# A nanobody on the strands of a Limoniibacter surface antigen domain

The surface covered by this nanobody (VHH) is made of β-strands and nearby loops, with a hydrophobic patch bordered by charged side chains. It belongs to a surface antigen domain-containing protein from Limoniibacter endophyticus.

Target sequence: MSVMGSAKQPPVDTDVRTGAVVSSSPAVDSAASSDMFTIRNAVTSTDLEQAAVQPLAWANAETGSRGIIEKIQQYEEQNRLCRKFEVLRESYKGVAMFDGDACVANNGEWMVRRFEQR

Starting nanobody: QVQLQESGGGLVQAGGSLRLSCAASERISSFKVMGWFRQGPGKEREFAAAIYILLGGIYYADSVKGRFTISRDNDKNTVYLQMNSLKPDDTAVYYCAAVTEFISQSDLKPSGFDYWGQGTQVTVSS

The predicted pose of the binder on its target:
């Protein structure tokens, strides 16, 4: 019963719902988490043959962020299907590149292992 | 072989306007980012404006925001820099630059770009 941490704790809605957080940095983690899930969904639902020949656009209406995913490569690790990718993310903070990696967990869901700004 | 050629430089009085053009030898869709840099007398080359070709995102240096506008014409393989409300401090050689890989906004600096034009002189007199 202990593996469902993400299902119980939506990482961004609690902070966003108040709108009153005036700190210069807390909204960044919420927006980056929401963008990460949008990007994960785009990476994991795409046709790899199409992604190999053209960039994959993404957009998150909740945050206003958008960008491009490139270099999606699928591989296996310890019998888990994984995808690694590069992301250009344009957000209210500007444009940054990220490296990402996601694998299929035991429950069949894709879980992001790495989403790091360059 | 990629070539970038600037034009439109010249002498203009303070408060005036100029429009620079950068013609590319290839379709501008071959690039991820194109931009304008400038080098004033005795100064290092500095960022002025850039456009992310696929996304359309546009970024300016603080010193030119509200006065300069970057734009493009895909059919003419050309990127433009409209410069309004020119000041003597805008006097510089202006360079067009391009890169074929995506770069972060923090890499909007000379080392982030692979292809360069020869430059066009802009002189703003008092």

Numbering runs sequentially along each chain and follows no antibody scheme. The target's Ile68, Leu88, Val95 and Met97 supply the hydrophobic patch, and its Arg66, Glu70, Lys71 and Glu90 supply charges. The binder meets them mainly with its CDR2 and CDR3 loops.

All structures and effects on binding described here are computed predictions, not laboratory measurements. Each step alters the parent, the best design so far, and is compared with it. A change is carried forward only when the variant comes out ahead.

## Step 1: Gln105Glu

The binder's Gln105, in CDR3, rests against target Val95, pairing with it backbone to backbone and also hydrogen bonding to that backbone through its side chain. With glutamate here, predicted affinity falls. The variant has no reliable pose, but a plausible cause is that glutamate, though similar in shape, lacks the amide that can donate a hydrogen bond.

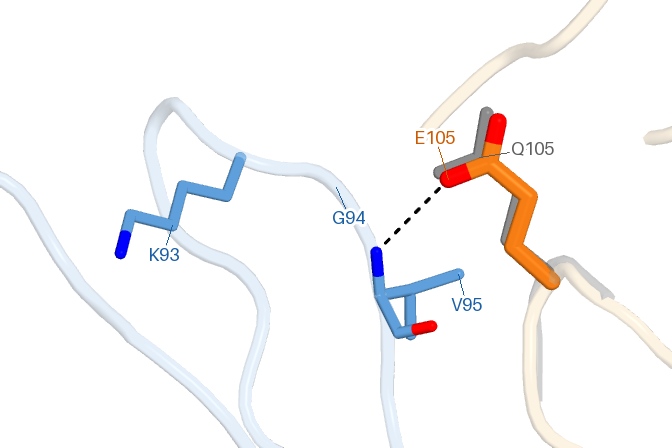
Gln105Glu beside target Lys93, Gly94 and Val95, with the old side chain in gray, the new one in orange and target residues in blue. Throughout, dashed lines are the polar contacts of just the one model drawn; the text goes by what most predictions agree on, which may be fewer bonds.

## Step 2: Tyr59Met

In CDR2, Tyr59 hydrogen bonds to target Glu90 and leans on target Val95. Methionine comes out behind in the prediction, and its placement is uncertain. It remains hydrophobic but offers the carboxylate no hydroxyl, which may account for the loss.

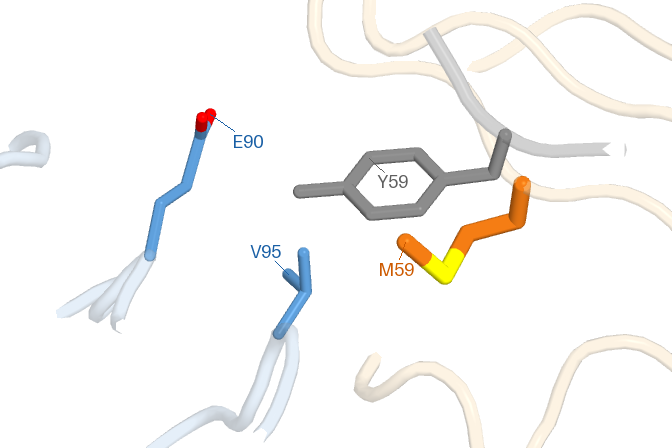
Tyr59Met with target Glu90 and Val95.

## Step 3: Ile58Lys and Ile103Tyr

Ile58 in CDR2 has no lasting contact with the target, while Ile103 in CDR3 grazes target Leu88 and Met97. Changing both brings a large predicted loss. No dependable pose emerges, and the effect of the added charge cannot be separated from that of the bulkier ring.

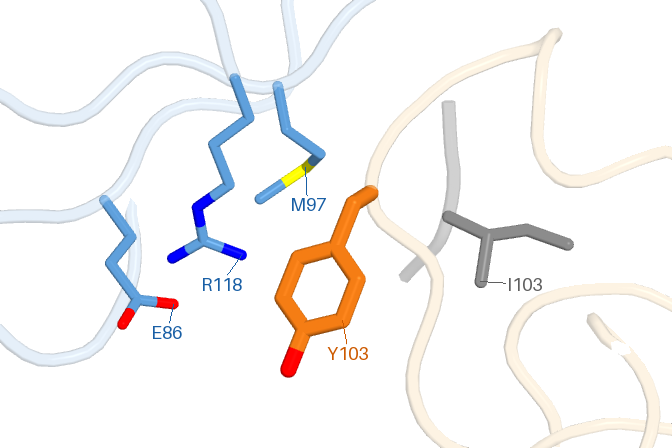
Ile103Tyr, laid onto the parent's pose, with target Glu86, Met97 and Arg118.

## Step 4: Gly56Arg and Ser104Asp

Gly56 in CDR2 lies just within reach of target Arg66. Ser104 in CDR3 sits against target Ala96 and hydrogen bonds to the backbone of target Met97. The calculation strongly disfavors the pair and cannot place the binder with confidence. Arginine may be repelled by Arg66, and aspartate may be a poor substitute for a hydroxyl so near the target's backbone; either could be responsible.

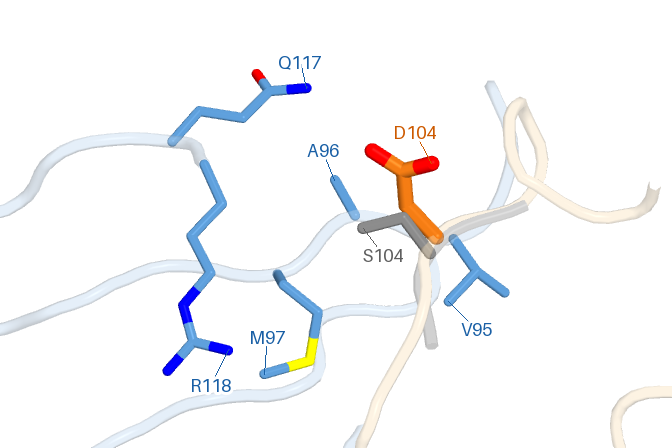
Ser104Asp with target Val95, Ala96, Met97, Gln117 and Arg118.

## Step 5: Gly57Ser

Gly57 in CDR2 only brushes the target's Arg66 and Glu90. With serine, predicted affinity rises sharply, and the variant becomes the parent. Ser57 hydrogen bonds to both charged residues. A hydroxyl can donate and accept while taking up little room, which probably suits a site between a guanidinium group and a carboxylate.

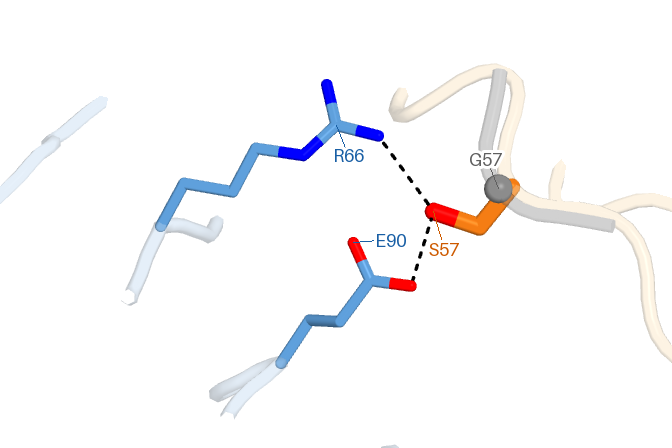
Gly57Ser with target Arg66 and Glu90.

## Step 6: Tyr52Ile

Tyr52 in CDR2 lies against target Leu88 and Val95. Predicted affinity decreases with isoleucine, which scarcely reaches either. CDR3 also rearranges: Phe102 trades target Ile68, Glu70 and Met97 for Val95, while Ile103 gains a backbone hydrogen bond with target Met97 and contact with target Arg118. Hydrophobic character alone seems insufficient without the reach of the ring.

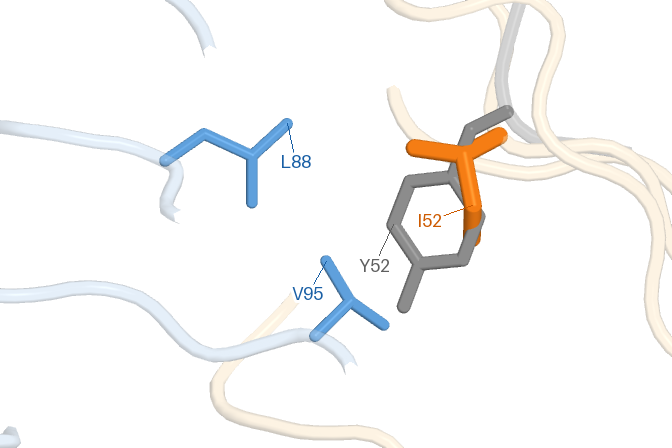
Tyr52Ile with target Leu88 and Val95.

## Step 7: Ser57His

Histidine replaces the serine that bridges target Arg66 and Glu90. The variant comes out far behind in the prediction and has no well-defined pose. Histidine can also form hydrogen bonds, so its size is the likelier problem at a position where both glycine and serine fare better.

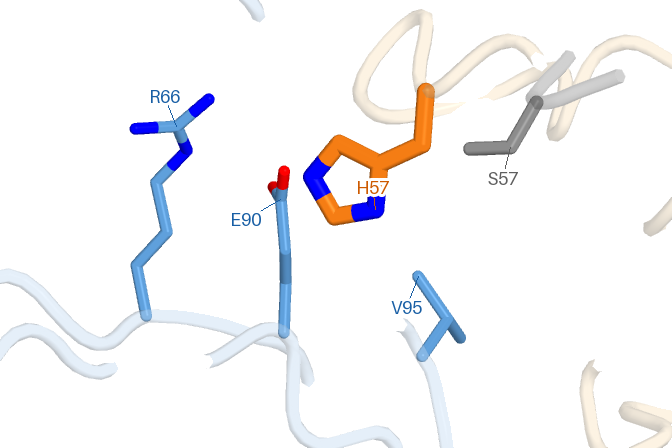
Ser57His with target Arg66, Glu90 and Val95.

## Step 8: Tyr52Leu and Gln105Trp

The binder's Tyr52 covers target Leu88 and Val95, and its Gln105 hydrogen bonds to the backbone of that valine. Predicted affinity falls steeply when both are changed. The new residues still touch Val95, but position 52 loses Leu88 and position 105 its hydrogen bonds. CDR3 contacts shift, and Ser104 loses its bond to target Met97 as Ile103 gains one. Both changes may contribute.

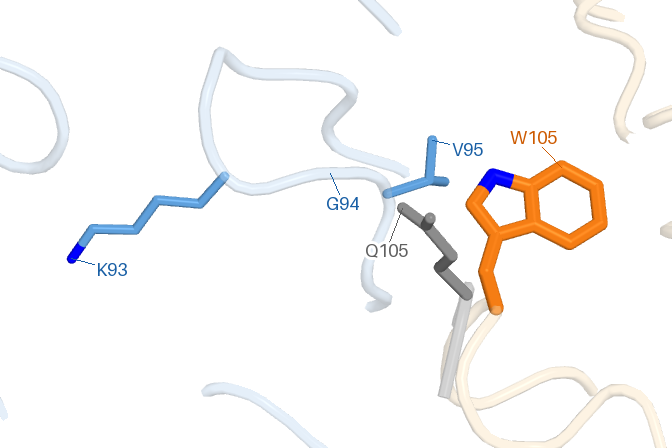
Gln105Trp with target Lys93, Gly94 and Val95.

## Step 9: Leu54Ile

Leu54 in CDR2 contacts target Pro55 and Ile68. Its isomer leaves predicted affinity about level, so the parent stays. Ile54 keeps only Ile68, suggesting that the contact with Pro55 adds little.

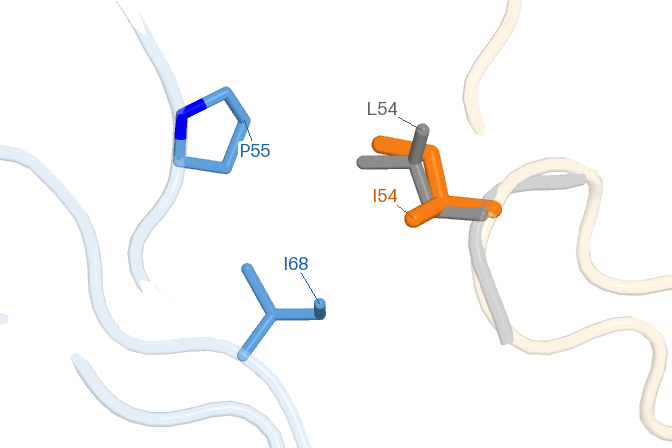
Leu54Ile with target Pro55 and Ile68.

## Step 10: Thr100Lys

Thr100 in CDR3 has no consistent partner on the target. The calculation shows no clear preference between lysine and threonine, and threonine is retained. Lysine finds no partner either, which probably explains why its length and charge are tolerated.

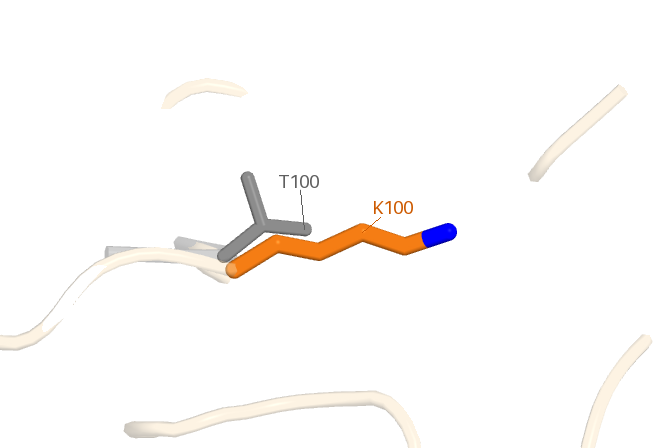
Thr100Lys, with no target residue near enough to be drawn.

## Step 11: Ser104Val

Valine replaces the serine that touches target Ala96 and bonds to the backbone of target Met97. The result is a large predicted loss. Val104 contacts both residues but makes no hydrogen bond. In addition, the binder's Glu101 loses its salt bridge to target Lys71, and its Gln105 no longer nestles against target Val95. The missing hydroxyl, the added branch or both may unsettle the loop.

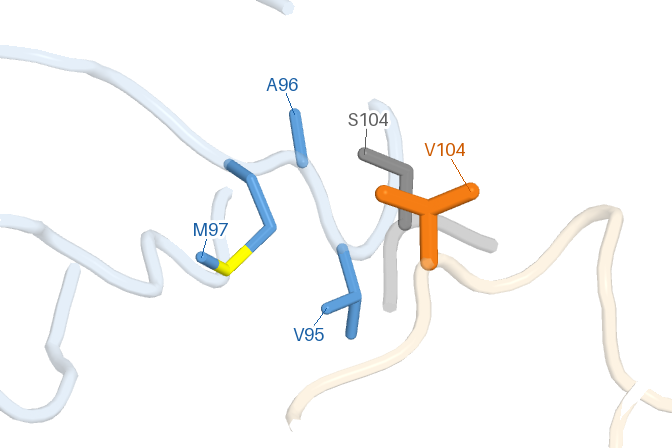
Ser104Val with target Val95, Ala96 and Met97.

## Step 12: Tyr59Lys and Ser104Thr

In the parent, Tyr59 engages target Glu90 and Val95, and Ser104 engages target Ala96 and Met97. Predicted affinity decreases greatly. Yet Thr104 preserves the contacts of serine, and Lys59 forms a salt bridge with Glu90, though it gives up Val95. The contacts do not fully explain so large a loss; the absent ring and the extra methyl group are both candidates.

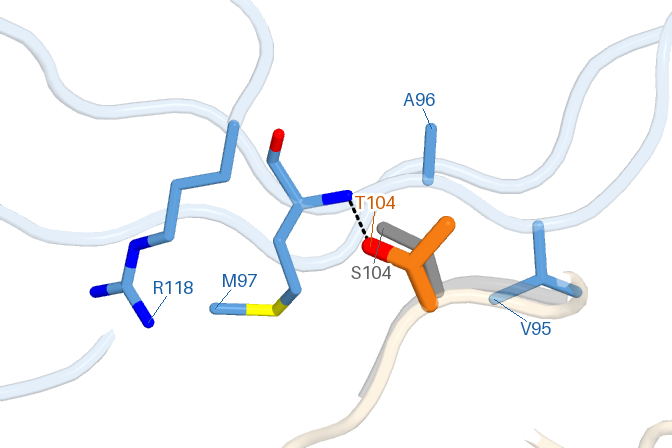
Ser104Thr with target Val95, Ala96, Met97 and Arg118.

## Step 13: Gly56Asp and Ile58Thr

Gly56 and Ile58 flank the binder's Ser57, and neither holds a steady contact with the target in the parent. The pair of changes is favored by the calculation, and both are carried forward. The new residues also lack steady contacts, although the binder's Leu55 now reaches target Glu90. An indirect effect on the shape of CDR2 is possible, but neither change can be credited alone.

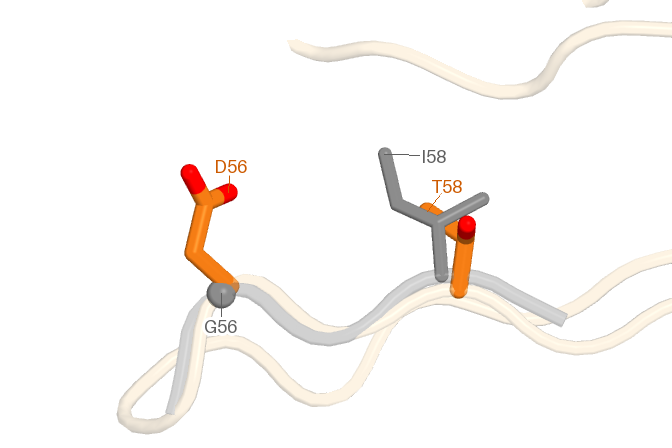
Gly56Asp and Ile58Thr, with no target residue near enough to be drawn.

## Step 14: Tyr52Asp and Leu54Val

Tyr52 meets target Leu88 and Val95, while Leu54 meets target Pro55 and Ile68. Replacing both puts the variant far behind in the prediction, with no trustworthy pose. A carboxylate facing hydrophobic side chains is probably costly, and the shorter valine may add to the loss.

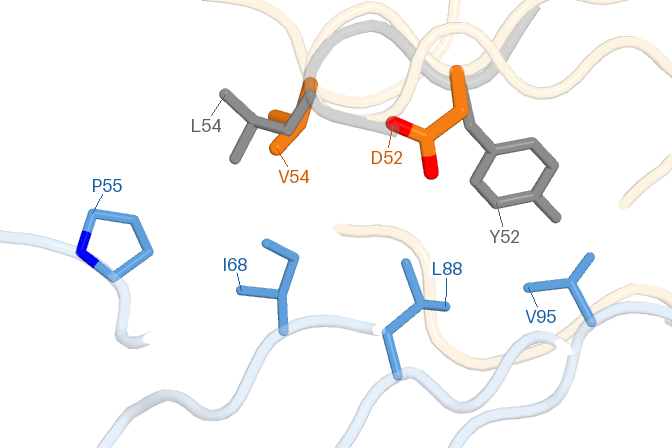
Tyr52Asp and Leu54Val, laid onto the parent's pose, with target Pro55, Ile68, Leu88 and Val95.

## Step 15: Leu54Ile

This change recurs in a parent that now carries Asp56 and Thr58, where Leu54 still touches target Pro55 and Ile68. Predicted affinity is essentially unchanged, and leucine stays. Isoleucine again keeps Ile68 alone, apparently enough at this position.

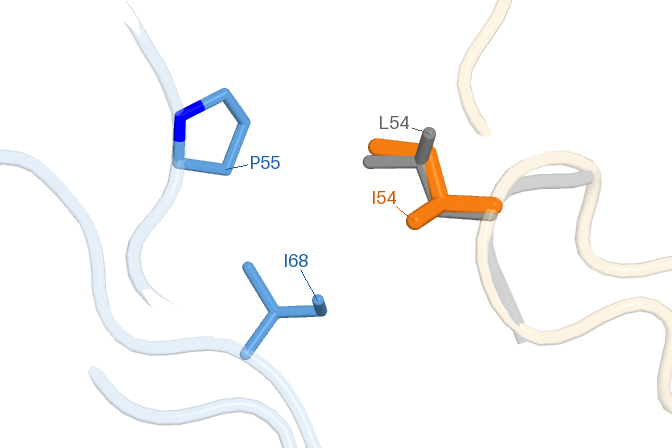
Leu54Ile beside target Pro55 and Ile68.

## Step 16: Tyr52Asn and Phe102Glu

Two binder rings are replaced: Tyr52, over target Leu88 and Val95, and Phe102 in CDR3, against target Ile68, Glu70, Leu88 and Met97. A large predicted loss follows, and the pose is unresolved. Asparagine may cover the hydrophobic patch poorly, and glutamate may be repelled by Glu70, but their shares are unknown.

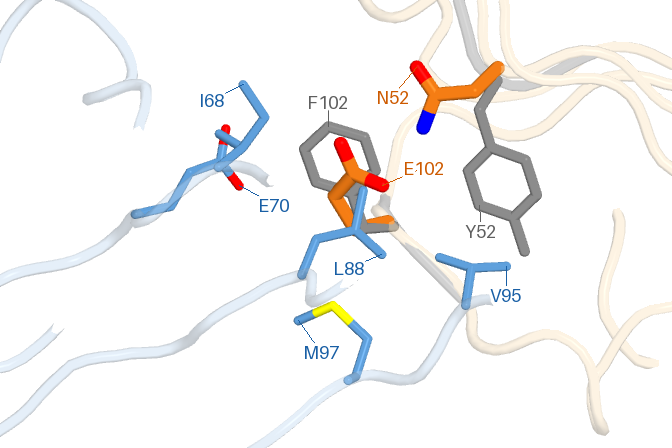
Tyr52Asn and Phe102Glu, laid onto the parent's pose, with target Ile68, Glu70, Leu88, Val95 and Met97.

## Step 17: Phe102Asn

Here Phe102 alone is changed, removing the ring that lies against target Ile68, Glu70, Leu88 and Met97. Predicted affinity increases, and the change is kept. Asn102 gives up Ile68, retains Leu88 and Met97, and hydrogen bonds to Glu70. The binder's Glu101 is also no longer close to the like charge of Glu70, though it lies near target Glu86. A neutral hydrogen-bond donor seems to suit this boundary between hydrophobic and acidic surface.

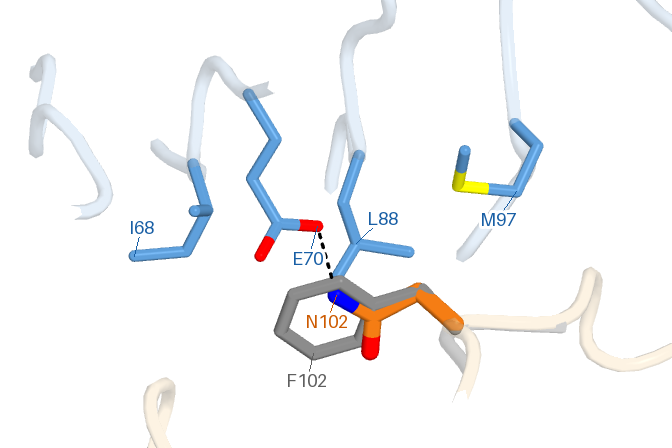
Phe102Asn with target Ile68, Glu70, Leu88 and Met97.

## The final design

The best design overall carries Gly56Asp, Gly57Ser, Ile58Thr and Phe102Asn. It comes out far ahead of the starting nanobody in the prediction, and its interface is modelled with confidence.

Final nanobody: QVQLQESGGGLVQAGGSLRLSCAASERISSFKVMGWFRQGPGKEREFAAAIYILLDSTYYADSVKGRFTISRDNDKNTVYLQMNSLKPDDTAVYYCAAVTENISQSDLKPSGFDYWGQGTQVTVSS

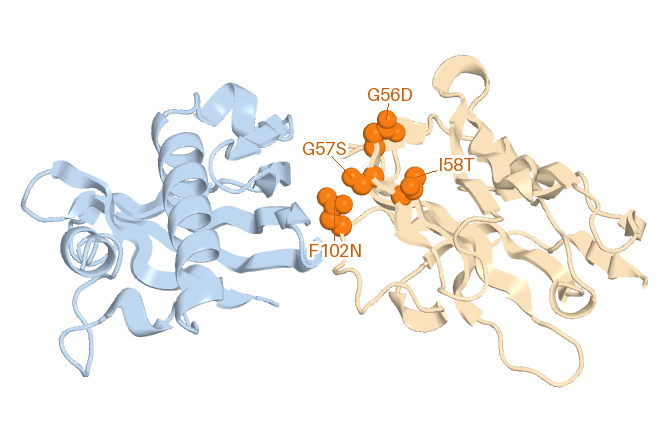
The whole final complex, with the target in pale blue, the binder in pale orange and the side chains that differ from the start as orange spheres.

## What this target asks of a binder

In CDR2, the predictions favor hydrophobic cover with polar groups at its edge. Tyr52 covers target Leu88 and Val95, and either leucine or isoleucine at 54 meets target Ile68. A small hydroxyl side chain at 57 bridges target Arg66 and Glu90, while Tyr59 serves both Glu90 and Val95. Asp56 and Thr58 are favored as a pair, despite having no steady contacts.

In CDR3, they favor neutral hydrogen-bonding side chains: asparagine at 102 for target Glu70, and serine at 104 and glutamine at 105 for the target backbone at Met97 and Val95. The binder's Leu55 remains in the interface, as do the salt bridges from its Lys32 and Glu101 to target Glu70 and Lys71, but no step tests these residues.

The calculation disfavors isoleucine in place of the ring at 52, methionine in place of the ring at 59, the bulk of histidine at 57, valine at 104 and an acid at 105. Every variant that alters Tyr52, Tyr59, Ser104 or Gln105, alone or with another change, shows a predicted loss, so these are the residues the predictions most consistently favor keeping.